# Minibinder variants against ribosome-binding factor A

The target was ribosome-binding factor A from Pseudomonadota.

Target sequence: MRGVDRTRRVGELIRRELASIIARVLTDRALGFISITAVLMSRDLQRARIFVTCLAAQKEHNAVVSQLNEQAAELRRALGSSLNLRRTPELTFEYDASIARGARLSRIIDELELDTREEEDGA

Starting binder sequence: DEVEEFIRVRTAQARAAAEIGDEEGKELVRYIHDNFTEGHRYFRQEYRETGDLKDLRYARGLRRGIRRAERYQRAMQ

This is the structural model for those sequences.
């Protein structure tokens, strides 16, 4: 077994399952579409930082994130029921202004695509 | 428009990740594909419930993003 990455594999499981759970559990249309952009696990797998964007929300982004955090225990319970993990991590939601979470990928994306139109320029 | 910008930015990120082709890049493209799939489902359902053509336009853009991401995934294998 490589030491690479239970944290990465567990994070990926959580991302997929939590996306489904959010769609099922949170029916408030004012939230819009919640997209999970990254899940970063602590090494001990007890905490997960969930990065999200929201689209077509009728609330400010910080209000959407605050509501997600208010419902984190409910979402965690649903996640635990869906996944057969020894311990379900605590969830903390953060708004994602940038999708790239790995340092390497961040550098590559910044170099190639500062402007999403293939060329930068605006300033 | 926030949704169109989401599609554009994520598509560009998927392209960049595919050009690099490492394991983090593969994971990012799969993640973007999943997000587009989830968003497509969401806005298609919204259109069915509301009839708002904006929701249809969003769903169609996300479907195109799904197809683009699938091409990147195949190119990376």
């Amino acid at each position: 077994m490589r030491g690479v990455d239970r944290t990465r594999r567990v994070g990926e499981l959580i991302r997929r399952e939590l996306a489904s759970i959010i769609a099922r559990v949170l029916t408030d249309r004012a939230l819009g579409f919640i997209s999970i952009t990254a899940v970063l696990m602590s090494r001990d797998l007890q905490r997960a930082r969930i990065f999200v964007t929201c689209l077509a929300a009728q609330k400010e982004h910080n209000a959407v994130v605050s509501q997600l955090n208010e419902q984190a225990a409910e979402l965690r319970r649903a996640l635990g029921s869906s996944l057969n993990l020894r311990r379900t991590p605590e969830l903390t939601f953060e708004y994602d202004a940038s999708i790239a979470r790995g340092a390497r990928l961040s550098r590559i994306i910044d170099e190639l695509e500062l402007d999403t139109r293939e060329e930068e320029d605006g300033a | 428009d926030e949704v169109e910008e989401f599609i554009r930015v994520r598509t560009a990120q998927a392209r960049a990740a595919a050009e690099i082709g490492d394991e983090e890049g593969k994971e990012l493209v799969r993640y973007i594909h999943d997000n587009f799939t989830e968003g497509h489902r969401y806005f298609r359902q919204e259109y069915r419930e509301t009839g708002d053509l904006k929701d249809l336009r969003y769903a169609r853009g996300l479907r195109r993003g799904i197809r683009r991401a699938e091409r990147y995934q195949r190119a990376m294998q």

All structures were computer models, and every effect on binding was predicted from them rather than measured.

## Helix 2 along the target's F33 and nearby arginines

The first trial, E38W, scored below the starting design, which remained the current lead. The binder's E38, on helix 2, had rested against the target's F33, whereas the tryptophan variant could not be placed reliably. The large ring may have been hard to accommodate there.

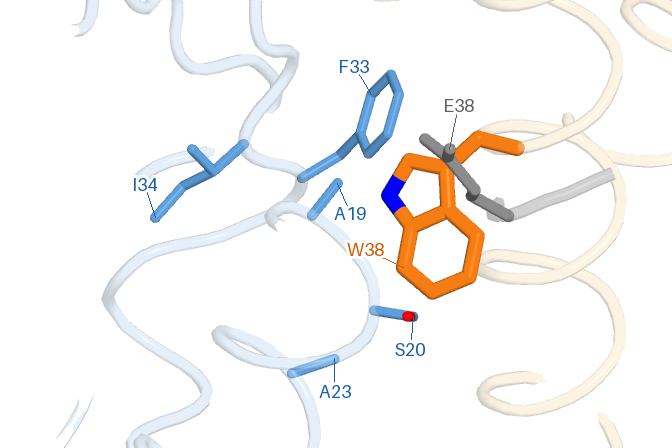
E38W is shown with the old side chain in gray, the new one in orange and target residues, including A19, A23 and F33, in blue. In every panel, a dashed line is a polar contact in that particular model; the text goes by what most predictions agree on, which may be fewer bonds.

The paired binder substitutions R8E/Y42L scored far below the current lead. The binder's R8 had made no consistent contact, but its Y42 had lain against the target's G32 and F33. The variant had no dependable binding mode. Loss of the aromatic ring seemed the likelier cause, although this trial could not separate the substitutions.

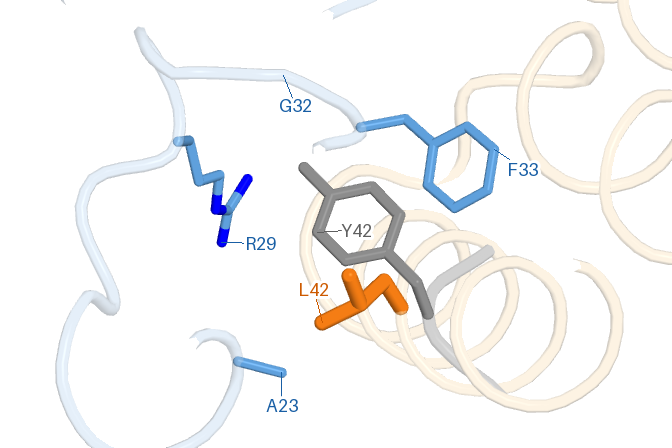
Y42L is shown beside the target's A23, R29, G32 and F33.

D34S was predicted to be harmful. The binder's D34 had formed salt bridges with the target's R15 and R16, and with serine the modelled complex became uncertain. A small neutral side chain probably could not replace a carboxylate between neighboring arginines.

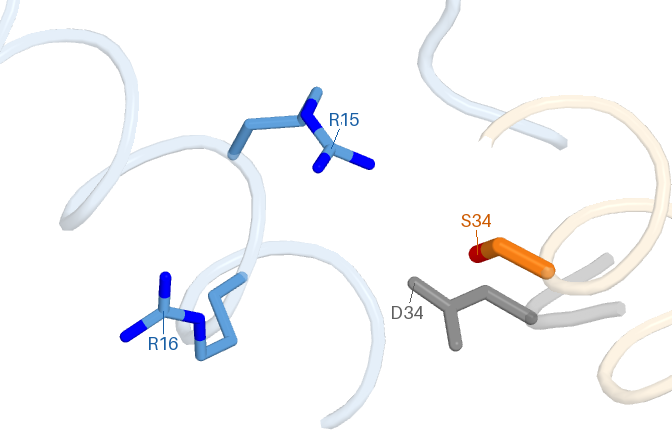
D34S appears with the target's R15 and R16.

With E38V, the design scored far below the current lead. No trustworthy placement emerged to show whether valine kept the glutamate's contact with the target's F33. Valine is short, uncharged and branched near the backbone, so it may have cost reach, electrostatic attraction or helix stability.

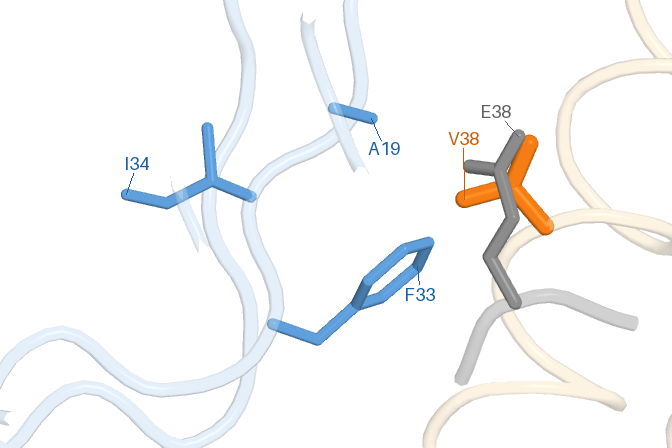
E38V is drawn with the target's A19, F33 and I34.

E46A scored far above the starting design and became the current lead. The binder's E46 had formed a salt bridge with R29 in a target loop, which alanine only grazed. The contacts did not explain the gain. An exposed ion pair can return little for the cost of ordering and desolvating its partners, and alanine favors helices, but both were only possible reasons.

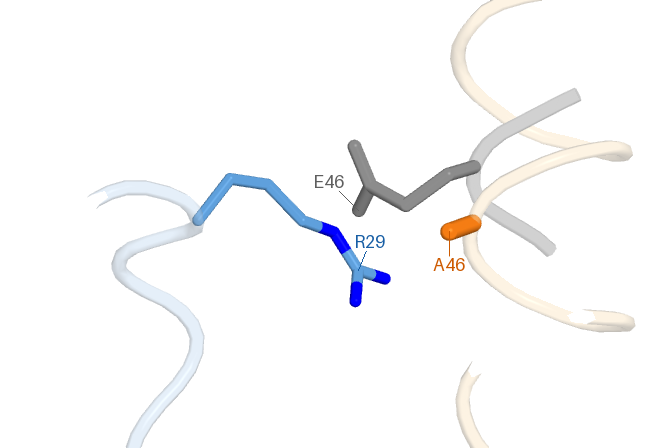
E46A is shown next to the target's R29.

## The charged face of helix 2

The binder substitutions R15E/E27V were predicted to be helpful, and both were carried forward with E46A. The binder's R15 had sat near the target's like-charged R117, while its replacement had no regular partner. At binder position 27, a salt bridge with the target's R8 gave way to a light touch on the target's E12, and the binder settled differently. Since E27 had also been close to that acidic residue in the starting design, either substitution might have relieved repulsion.

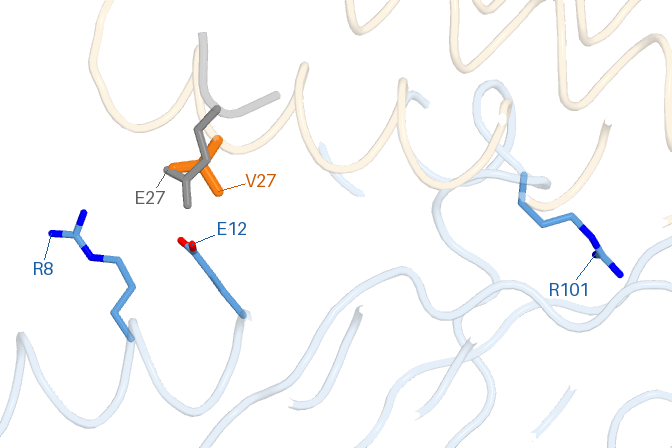
E27V appears with the target's R8, E12 and R101.

E38L scored below the current lead. By this stage the binder's E38 both touched the target's F33 and formed a salt bridge with the target's R15. Leucine met the target's A19 and F33 but could not pair with the arginine. The binder moved, and its D34 stopped lying against the target's R15. Hydrophobic contact apparently did not compensate for the missing charge.

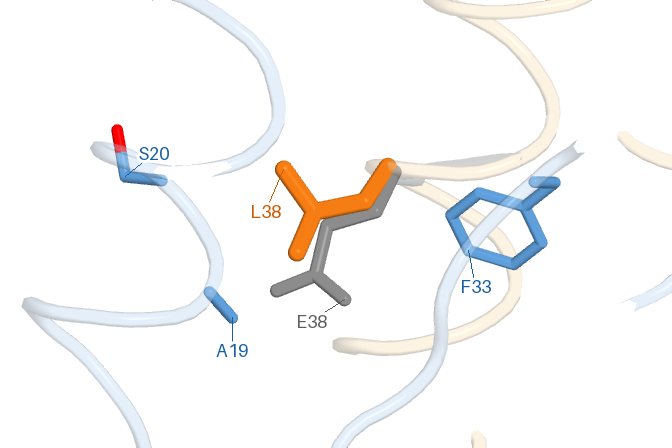
E38L is shown near the target's A19, S20 and F33, with the old binder superimposed on the new pose.

R30E was predicted to be harmless, scoring about level with the current lead, and was not kept. The binder's R30 had paired with the target's E12, and glutamate paired with the target's R16 instead. With both signs of charge within reach, this position seemed able to trade one salt bridge for another.

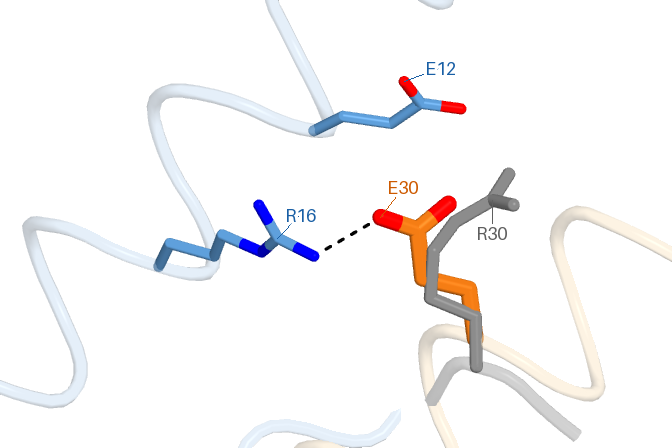
R30E is drawn with the target's E12 and R16.

## Side chains facing the target's F33 and L55

Y42V was predicted to be very harmful. The binder's Y42 had covered the target's G32 and F33 and hydrogen-bonded to the backbone of that glycine. The valine variant could not be positioned with any certainty. Glycine leaves its backbone accessible to a flat ring, and valine probably lacked both the reach and the polar group to use that surface.

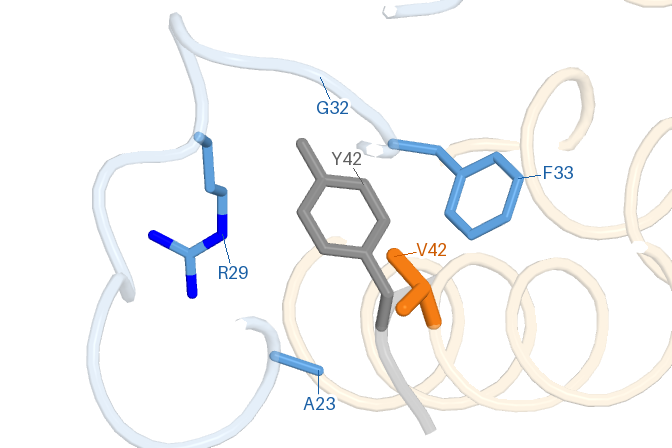
Y42V appears beside the target's A23, R29, G32 and F33.

The trial of Y42N also scored far below the current lead. Tyrosine's fit over the target's G32 and F33 again gave way to an unreliable model. Asparagine can make hydrogen bonds, so polarity alone appeared insufficient without the length and broad face of the ring.

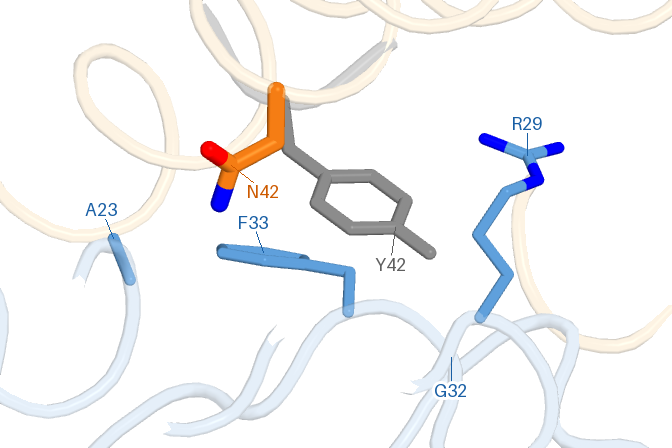
Y42N is shown near the target's R29, G32 and F33, with the variant overlaid on the earlier design's pose.

On helix 1, F6I scored far below the current lead. The binder's F6 had spanned the target's L55 and I99, while isoleucine reached only L55. The binder's V3 gained contact with the target's A56, but its E2 and D34 lost their packing against the target's L55 and R15, respectively. The phenyl ring was probably needed to bridge this hydrophobic patch.

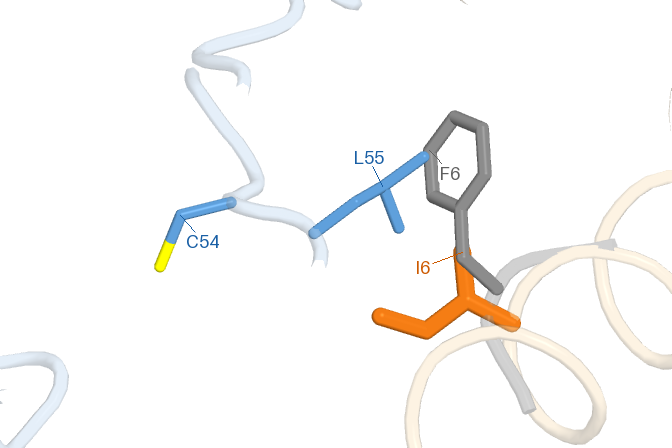
F6I is shown with the target's C54 and L55, with the old binder superimposed on the new pose.

On helix 3, L62F scored above the current lead and was adopted. Leucine had made no lasting contact with the target, whereas phenylalanine reached the target's F33. The larger ring plausibly extended the cover that helix 2 already gave this aromatic side chain.

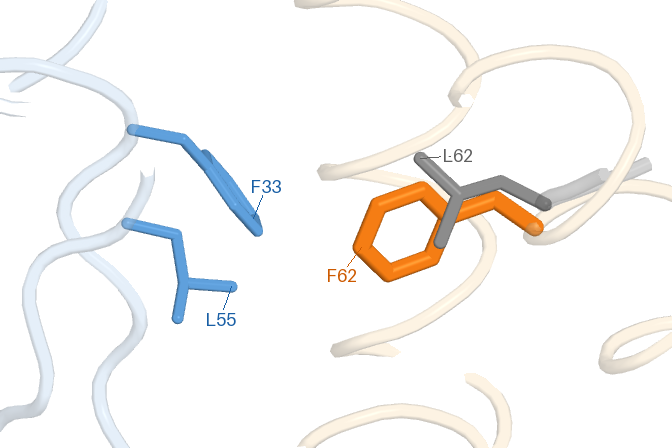
L62F is drawn with the target's F33 and L55.

Tried alone, Y42L was predicted to be very harmful. In the current lead, the binder's Y42 lay over the target's G32 and F33, with hydrogen bonds to the target's R29 and G32 backbone. Leucine left the binding mode unresolved. This substitution was thus enough for a large loss without R8E, and it suggested that hydrophobic bulk could not stand in for tyrosine.

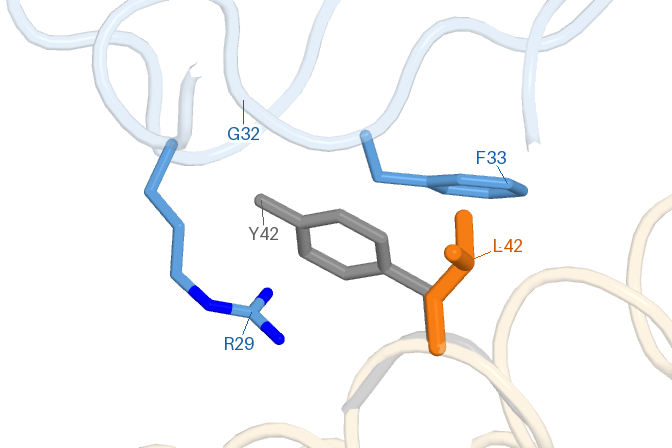
Y42L appears with the target's R29, G32 and F33, with the variant overlaid on the earlier design's pose.

## The two ends of helix 2

Q45D scored about the same as the current lead and was not carried forward. Glutamine and aspartate alike only brushed the target's R29, although the binder's Y42 gained packing against that arginine. An opposite charge seemed to offer little at such a marginal contact.

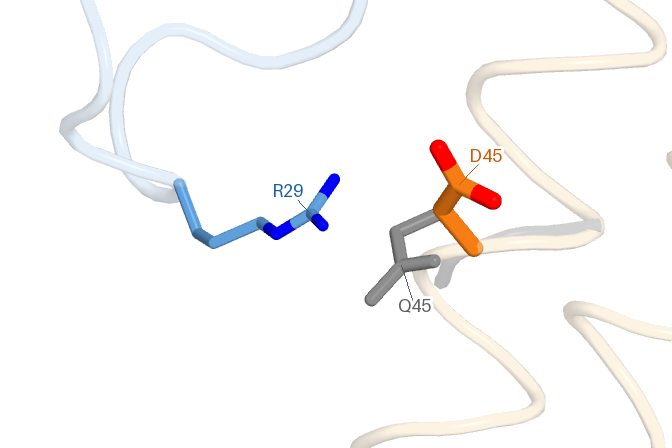
Q45D is shown beside the target's R29.

The reversion V27E was predicted to be harmful. The binder's V27 now nestled against the target's R8 and E12. Glutamate restored the salt bridge with the former but brought like charge near the latter. Elsewhere, the binder's Y31 traded packing for a backbone hydrogen bond, its E38 reached the target's A19, and its R10 left the target's T37. This trial isolated a preference for valine over glutamate, perhaps because a neutral side chain avoided repulsion on a surface of mixed charge.

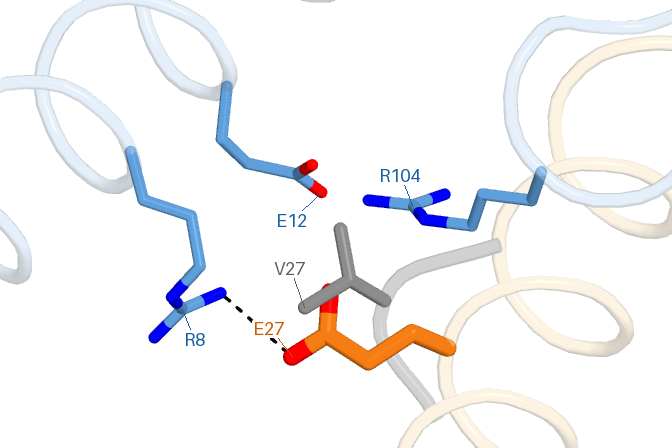
V27E appears with the target's R8, E12 and R104.

## Helix 1 and the middle of helix 2

Together, V9L/E38D scored below the current lead. Leucine at binder position 9 kept valine's contact with the target's I99, and aspartate at 38 kept both the salt bridge to the target's R15 and the contact with its F33. The unchanged partners left the loss unexplained, and neither substitution could be blamed alone.

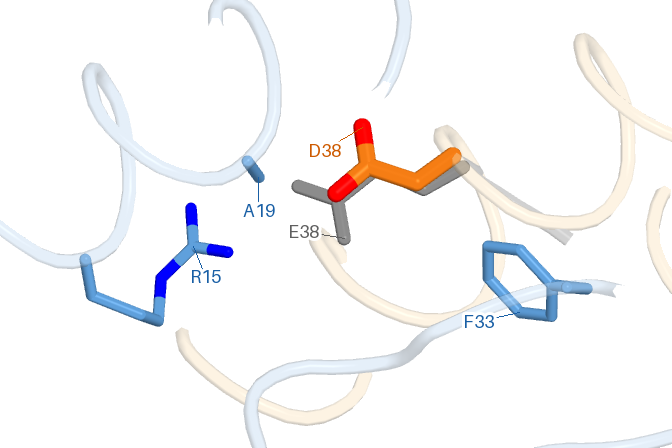
E38D is drawn with the target's R15, A19 and F33.

E2L/Y31W was predicted to be harmful as well. Leucine at binder position 2 added the target's I99 and A100 to the existing L55 contact. Tryptophan stayed against the target's R15, T37 and A38, left its E12, and hydrogen-bonded to its I36 backbone. Meanwhile, the binder's R10 and D34 lost packing against the target's T37 and R16, respectively. Local gains may have come at the expense of the surrounding fit, through either substitution.

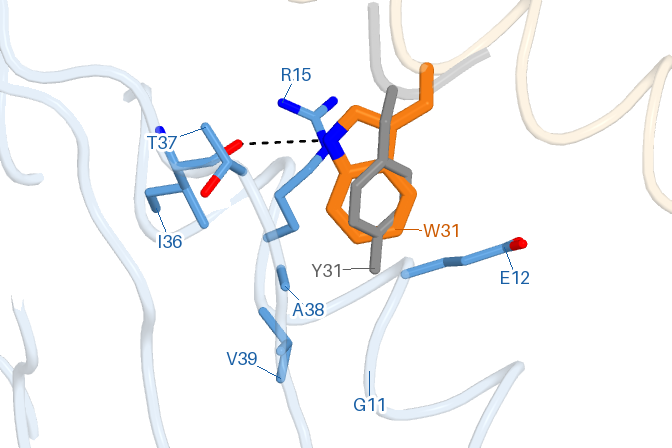
Y31W is shown among target residues including E12, R15, I36, T37 and A38.

E38N scored far below the current lead. Asparagine kept contact with the target's F33 but lost the salt bridge to its R15, and the binder changed position. Contacts appeared with the target's L105, I109 and L112, while the binder's E5, F6 and R10 parted from the target's A103, I99 and T37, respectively. Alongside the other variants at position 38, this suggested that glutamate's charge, and perhaps its length, helped set the binder's orientation.

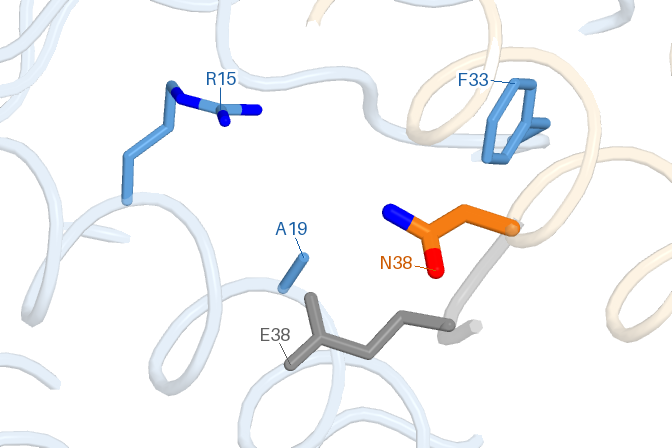
E38N appears beside the target's R15, A19 and F33.

E2D/Y31T scored above the current lead and replaced it. Aspartate at binder position 2 stayed against the target's L55 and added a hydrogen bond to the target's A56 backbone, while the binder's V3 also reached L55. Tyrosine had contacted the target's E12, R15, T37 and A38, whereas threonine only skimmed that R15 and T37. A closer fit at the start of helix 1 or less crowding at position 31 could have accounted for the gain, but neither substitution was tested alone.

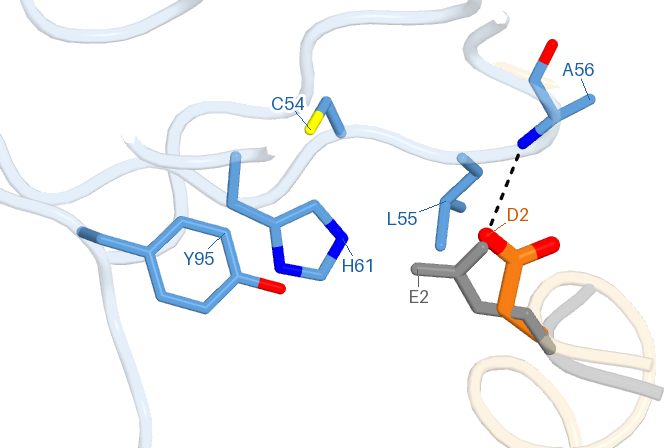
E2D is drawn with target residues including C54, L55 and A56.

## The whole interface

The best design overall carried E2D/R15E/E27V/Y31T/E46A/L62F. It scored far above the starting design, and its interface was modelled with confidence.

Final binder sequence: DDVEEFIRVRTAQAEAAAEIGDEEGKVLVRTIHDNFTEGHRYFRQAYRETGDLKDLRYARGFRRGIRRAERYQRAMQ

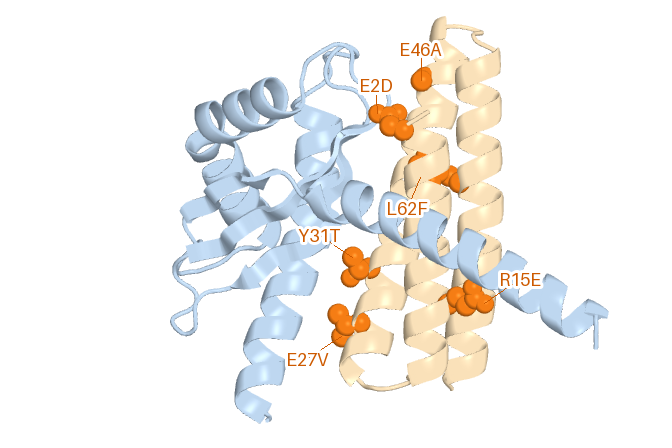
The final complex is shown with the target in pale blue, the binder in pale orange and the side chains that differ from the start as orange spheres.

The predictions favored an aromatic cluster around the target's F33, supplied by the binder's Y42, F43 and F62. Tyrosine at 42 also hydrogen-bonded to the target's G32 backbone, and leucine, valine and asparagine were all very poor replacements. On helix 1, they favored F6 spanning the target's T53, L55 and I99. The binder's V3, V9 and R10 extended that packing, and its D2 bonded to the target's A56 backbone.

Toward the target's R15 and R16, the predictions favored acidic side chains, namely aspartate at binder position 34 and glutamate at 38. Between them, the binder's N35 hydrogen-bonded to the target's S35 and I36 backbone, though it was never varied. Other charges mattered less, with binder position 30 accepting either sign and position 45 accepting glutamine or aspartate.

The choices to avoid, by these predictions, were giving up the rings at binder positions 6 and 42, neutralizing 34 or 38, and placing glutamate at 27 or 46. At those last two positions, valine and alanine, respectively, scored above glutamate even though each gave up a salt bridge.